# Side-chain replacements in a nanobody designed against monooxygenase YcnE

The target is monooxygenase YcnE from Pseudomonadota.

Target sequence: MIYVVATLTIKPETRAEFIAAATACIKETRKEPGNIAYDLHESVTDHSKMVFVEQWENAEALVPHRTAEHMKTFGRVAVKCMVAPPRIEVITPDKVDVR

Starting nanobody, numbered sequentially along the chain: EVQLVESGGGLVQPGGSLRLSCAASGFTFDDYTMYWVRQAPGKGLEWVATIYPYEFFKYYVDSVKGRFTISRDNAKKSLYLQMNSLRAEDTAVYYCARQARNSRYPPGTVEAIDYRGQGTLVTVSS

All structures and binding effects described here are computed, and would need to be confirmed by experiment.

## 1. Tyr59Ile

With Tyr59Ile, predicted affinity for the target is maintained. In the parent, the best design so far, Tyr59 of CDR2 lies against target Val79, Met82, Pro85 and Pro86. Isoleucine exchanges Val79 for Ala84 and keeps the rest, so an aliphatic group appears adequate for this nonpolar patch in this pose.

Elsewhere, binder Thr50 meets target Pro85, binder Tyr105 forms a backbone hydrogen bond to target Arg87, and binder Lys65 approaches the similarly charged target Lys11. These effects may offset one another. The parent is retained.

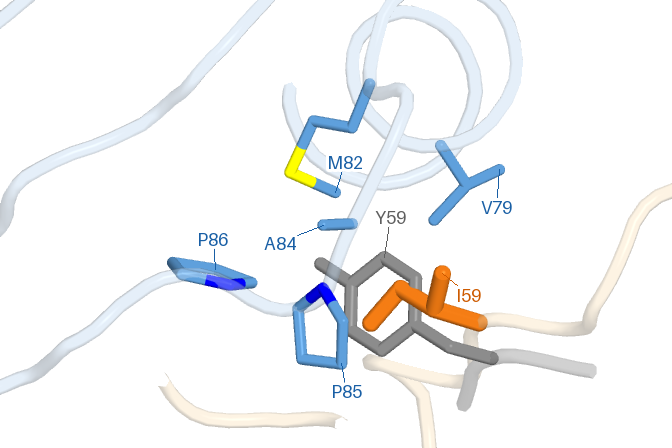
Tyr59Ile, with the old side chain in gray, the new one in orange, and target Val79, Met82, Ala84, Pro85 and Pro86 in blue. Dashes in these pictures mark polar contacts in a single prediction; the description keeps to bonds found in a majority of the models.

## 2. Tyr54Glu

Binding with Tyr54Glu is predicted to hold. Tyrosine and glutamate at this CDR2 position both rest against target Arg66. Although glutamate offers a complementary charge, no salt bridge appears in the model, which may be why it brings no advantage. Tyr54 is kept.

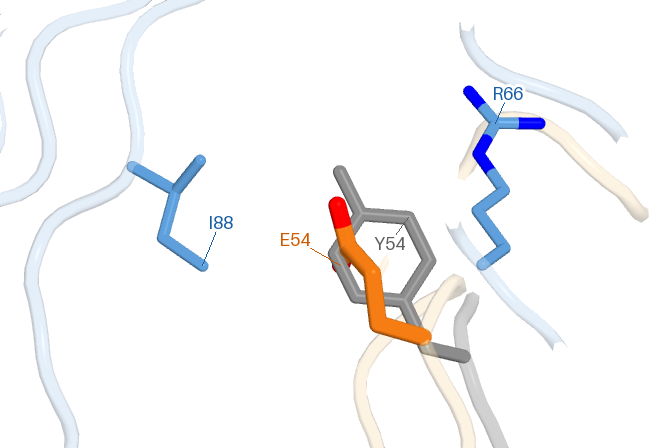
Tyr54Glu beside target Arg66 and Ile88.

## 3. Tyr105Lys

For Tyr105Lys, computed binding is essentially unchanged relative to the parent. This CDR3 residue only grazes target Arg87, whether it is tyrosine or lysine. The contact is probably too marginal for either the lost ring or the added positive charge to matter, and the replacement is not adopted.

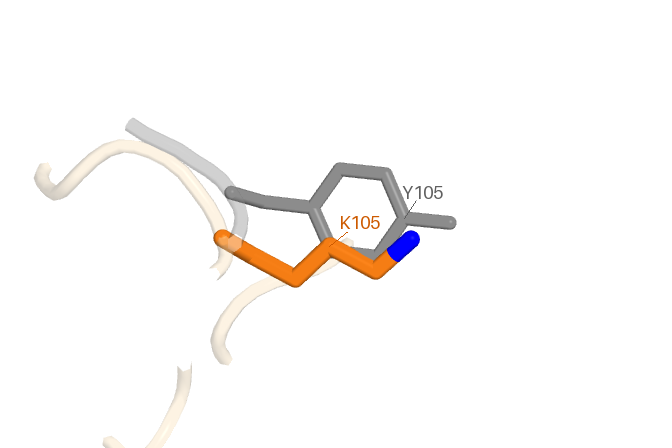
Tyr105Lys, with no target residue near enough to be drawn.

## 4. Gly108Tyr

When it comes to Gly108Tyr, modelled binding to the target gets much better. Gly108 in CDR3 scarcely reaches target Pro85, whereas tyrosine packs against it. Aromatic rings pair well with the ring of proline, and covering this surface plausibly contributes to the gain.

The pose also shifts. Binder Phe57 leaves target Gly75 for Met82 and Pro86, while binder Tyr52 and Phe56 lose contact with target Pro85 and Lys72, respectively. The benefit may therefore reflect the reseating of CDR2 as well as the new ring. This variant becomes the parent.

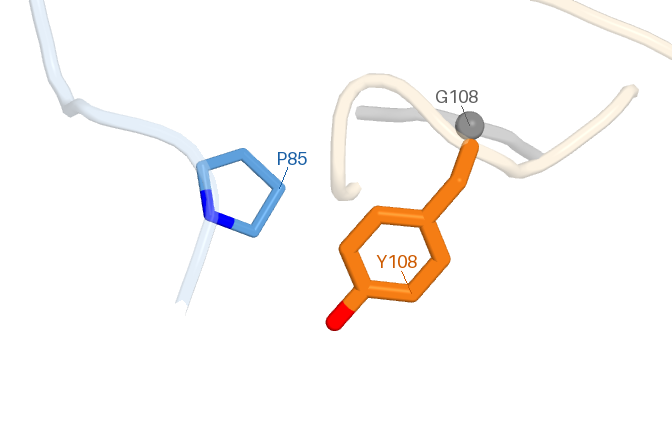
Gly108Tyr beside target Pro85, with the old binder superimposed on the new pose.

## 5. Tyr59Phe

With Tyr59Phe, predicted affinity worsens. Binder Tyr59 now lies against target Pro85 and Pro86, and phenylalanine keeps both while adding Met82. The contacts of binder Tyr52, Phe56 and Phe57 that disappeared in variant 4 return, and Phe57 loses target Pro86.

No hydrogen bond to the target is seen for the Tyr59 hydroxyl, so its own contacts do not explain the decline. The partial return to the earlier CDR2 arrangement is one possible cause. Tyr59 stays.

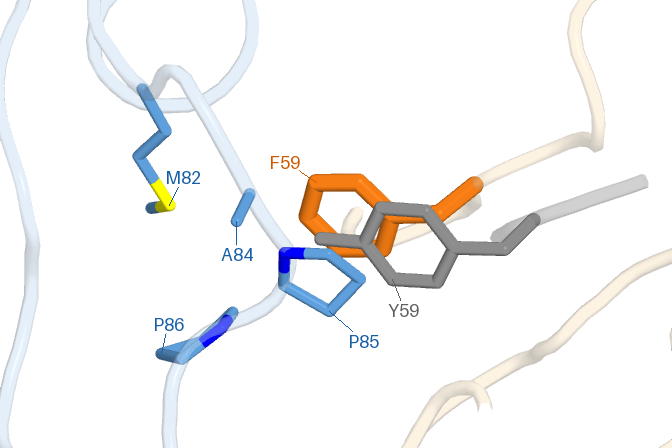
Tyr59Phe with target Met82, Ala84, Pro85 and Pro86.

## 6. Tyr52Asp

Binding with Tyr52Asp is predicted to worsen sharply. In the parent, Tyr52 of CDR2 hydrogen-bonds to the backbone of target Pro86 and makes nonpolar contact with Pro86 and Ile88. The variant cannot be placed reliably on the target, so its contacts are unknown. Aspartate is probably too short to reach the same backbone group, and it would bring a charge to a hydrophobic surface. The parent is retained.

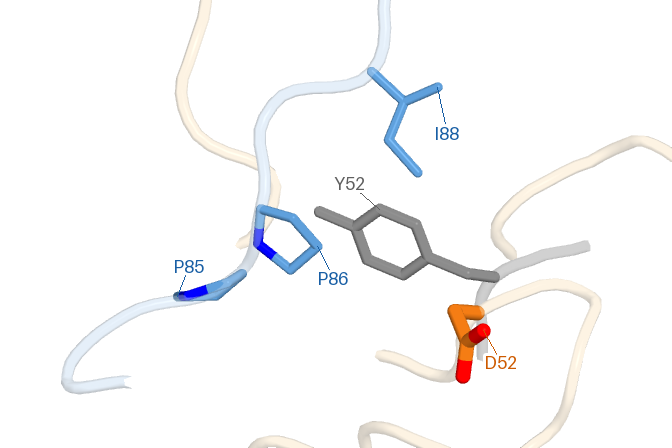
Tyr52Asp with target Pro85, Pro86 and Ile88.

## 7. Phe57Ala

For Phe57Ala, computed binding is greatly weakened relative to the parent. The ring of Phe57 in CDR2 sits among target Val79, Met82 and Pro86, all of them nonpolar. No dependable binding mode emerges with alanine, whose methyl group would presumably leave much of this patch uncovered. The replacement is discarded.

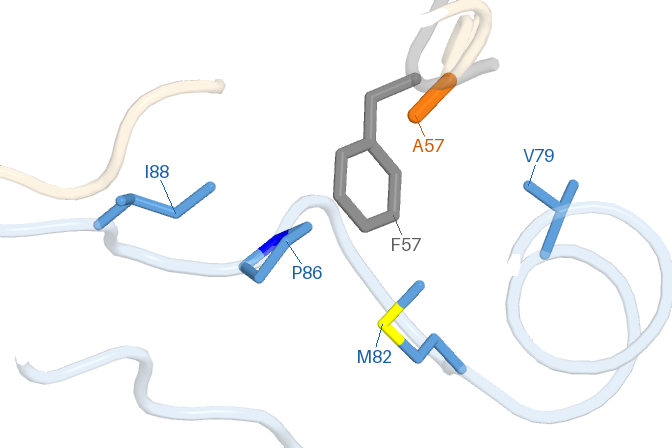
Phe57Ala with target Val79, Met82, Pro86 and Ile88.

## 8. Tyr54Asp

In the case of Tyr54Asp, modelled binding gets much worse. In the current parent, binder Tyr54 spans target His65, Arg66, Met71 and Ile88, a surface that a short carboxylate is unlikely to cover. The position of the variant on the target is uncertain, and Tyr54 is kept.

Glutamate is tolerated here in variant 2, but the tyrosine in that parent packs only against target Arg66. The position seems to be more demanding in the shifted pose, although the two acids are not compared in the same background.

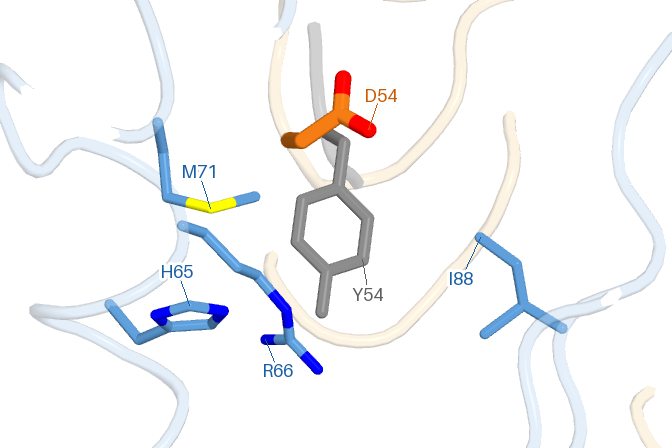
Tyr54Asp superimposed on the earlier design's pose, with target His65, Arg66, Met71 and Ile88.

## 9. Lys58Ile

With Lys58Ile, predicted affinity falls steeply. Lys58 in CDR2 has no persistent contact with the target, and the variant yields no trustworthy complex, so contacts do not account for the result. Because the residue lies between binder Phe57 and Tyr59, a branched, hydrophobic side chain might disturb how these neighbours are presented. The parent is unchanged.

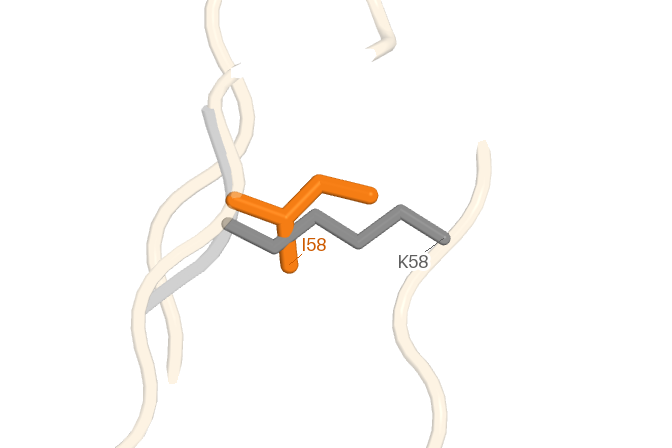
Lys58Ile, with no target residue close enough to appear.

## 10. Tyr54Gln

Binding with Tyr54Gln is expected to worsen greatly. The parent's ring contacts target His65, Arg66, Met71 and Ile88, whereas the glutamine variant has no well-defined pose. Glutamine is neutral and longer than aspartate, so charge alone is unlikely to explain the losses at this position. Removal of the broad aromatic surface is the likelier common cause. Tyr54 is again retained.

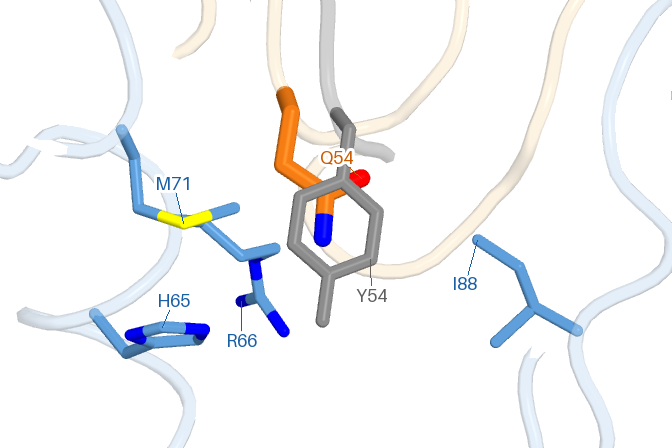
Tyr54Gln with target His65, Arg66, Met71 and Ile88.

## 11. Phe57Val

For Phe57Val, the prediction is much weaker binding than in the parent. Valine preserves the hydrophobic character of binder position 57 but, like alanine, gives no reliable pose. Bridging target Val79, Met82 and Pro86 appears to depend on the reach or flat shape of phenylalanine as well as its hydrophobicity. The variant is set aside.

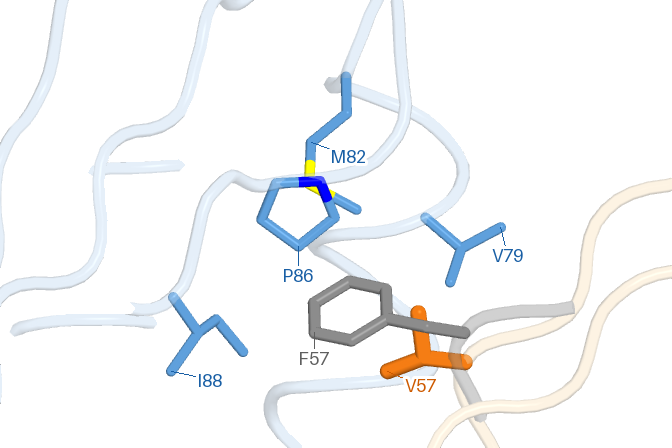
Phe57Val with target Val79, Met82, Pro86 and Ile88.

## 12. Pro53Ile

As for Pro53Ile, modelled binding stays about where it was. Pro53 in CDR2 leans on target Arg66, and isoleucine does the same. This suggests that another nonpolar side chain can supply the contact and that the backbone constraint of proline is dispensable. With no clear gain, Pro53 remains.

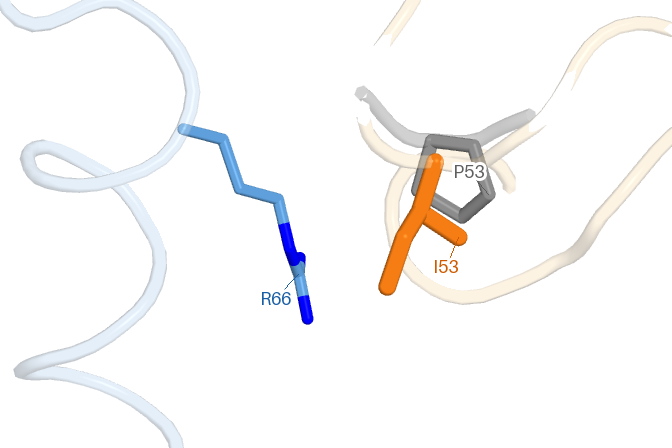
Pro53Ile beside target Arg66.

## 13. Tyr59Met

With Tyr59Met, predicted affinity is greatly reduced. Where binder Tyr59 covers target Pro85 and Pro86, methionine contacts Ala84 and Pro85, and the pose moves. Binder Pro53, Tyr54 and Phe57 lose target Arg66, Met71 and Pro86, respectively.

In exchange, binder Tyr52 and Phe56 regain target Pro85 and Lys72, and binder Ser103 forms a backbone hydrogen bond to target Arg87, apparently without compensating. As with phenylalanine, the changes suggest that Tyr59 helps maintain the current arrangement. The tolerance of isoleucine in variant 1 belongs to the earlier pose. The parent is kept.

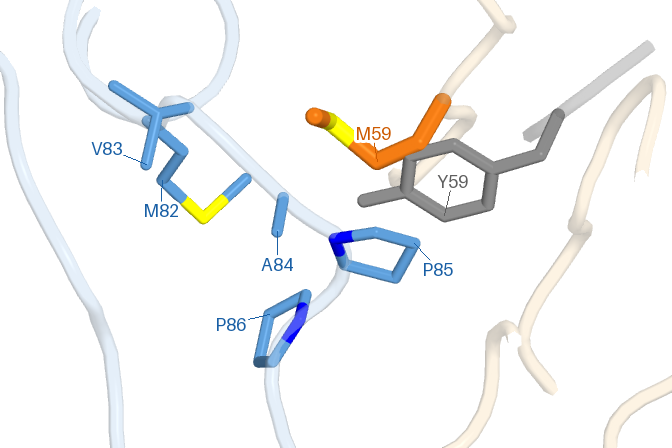
Tyr59Met with target Met82, Val83, Ala84, Pro85 and Pro86.

## 14. Tyr52Leu

Binding with Tyr52Leu is predicted to worsen. Leucine still touches target Pro86 but loses both the hydrogen bond to its backbone and the contact with Ile88. Binder Pro107 gains a contact with target Pro85. A nonpolar side chain thus seems to do only part of the work of tyrosine, lacking its hydroxyl and its length. Tyr52 is retained.

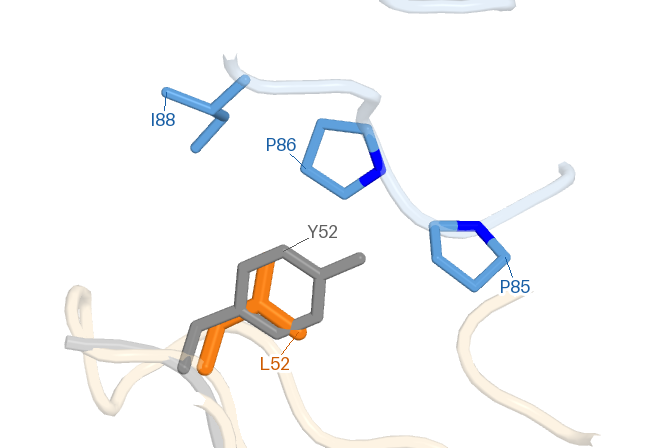
Tyr52Leu with target Pro85, Pro86 and Ile88.

## 15. Asp31Gly

For Asp31Gly, computed binding is improved relative to the parent. Asp31 in CDR1 forms a salt bridge with target Arg66, whereas glycine only brushes that residue. The contacts alone do not explain the gain. The ion pair may not repay the cost of stripping water from its charges, or glycine may let the loop settle more comfortably. The replacement is carried forward with Gly108Tyr in the new parent.

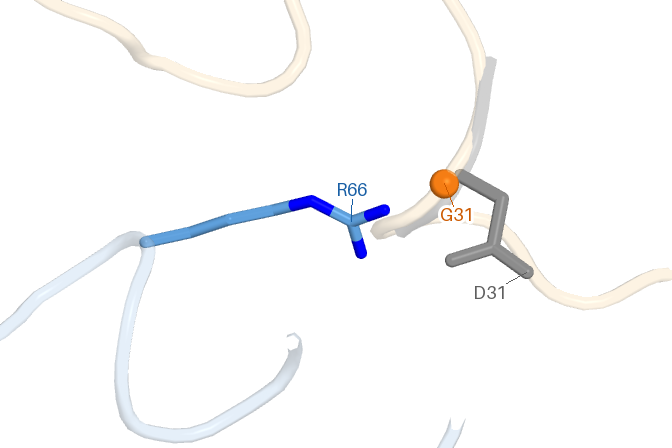
Asp31Gly beside target Arg66.

## 16. Asp30Gly

When it comes to Asp30Gly, modelled binding remains much the same. Asp30 in CDR1 makes only glancing contact with target Val63 and Arg66, and glycine keeps a faint contact with Arg66 alone. This side chain appears to contribute little either way, and the replacement is not adopted.

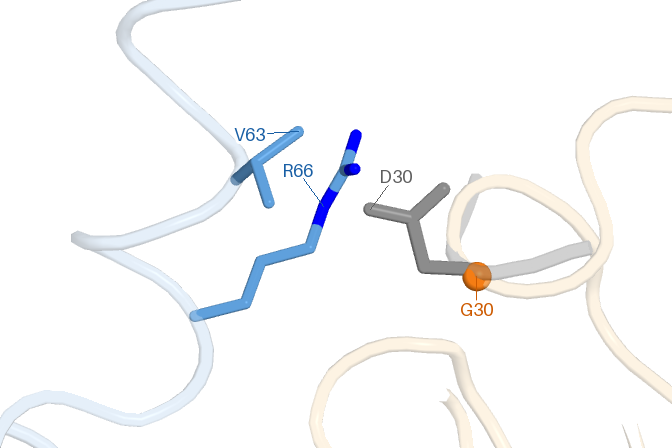
Asp30Gly with target Val63 and Arg66.

## 17. Tyr52Ile

With Tyr52Ile, predicted affinity drops sharply. Like leucine, isoleucine stays against target Pro86 but gives up the backbone hydrogen bond and the Ile88 contact. New contacts from binder Phe56 to target Lys72, and from binder Phe57 to target Phe74 and Gly75, do not appear to make up the loss. Branching close to the backbone may fit this site poorly, although the leucine and isoleucine variants come from different parents. The parent is retained.

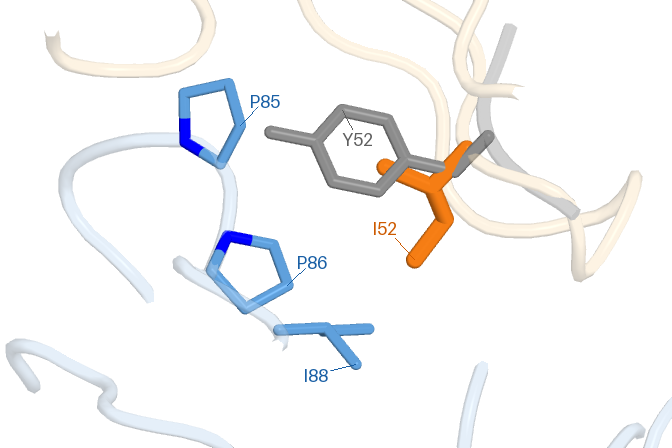
Tyr52Ile with target Pro85, Pro86 and Ile88.

## Final design and target preferences

The best design is variant 15, which carries Gly108Tyr + Asp31Gly. It is predicted to bind far better than the starting nanobody, and its interface is modelled with moderate confidence.

Final sequence: EVQLVESGGGLVQPGGSLRLSCAASGFTFDGYTMYWVRQAPGKGLEWVATIYPYEFFKYYVDSVKGRFTISRDNAKKSLYLQMNSLRAEDTAVYYCARQARNSRYPPYTVEAIDYRGQGTLVTVSS

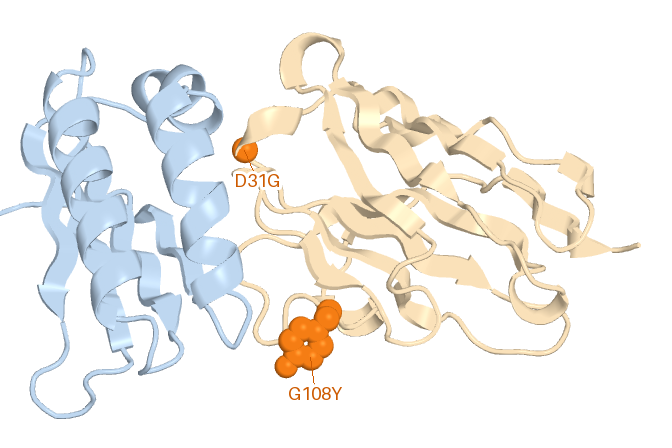
The final complex, with the target in pale blue, the binder in pale orange and the replacements Gly108Tyr + Asp31Gly as orange spheres.

The predictions favor an aromatic binding surface, centred on CDR2, over a largely nonpolar part of YcnE. Binder position 52 prefers tyrosine, which reaches target Ile88 and hydrogen-bonds to the Pro86 backbone. Binder Tyr54 supplies a broad ring for target His65, Arg66, Met71 and Ile88, and binder Phe57 does so for Val79, Met82, Pro86 and Ile88. Tyrosine is also favored at binder position 59, against target Pro85 and Pro86, and at position 108, against Pro85. Binder Phe56 contacts target Met71, Gly75 and Val79, but no variant tests its importance.

Near target Arg66, the predictions accept proline or isoleucine at binder position 53 and prefer glycine to a salt-bridging aspartate at position 31. Peripheral binder positions 30 and 105 tolerate the replacements tried. Once Tyr108 is in place, the predictions argue against isoleucine at binder position 58, against even the removal of the Tyr59 hydroxyl, and above all against exchanging the tested CDR2 aromatic rings for smaller polar or aliphatic side chains.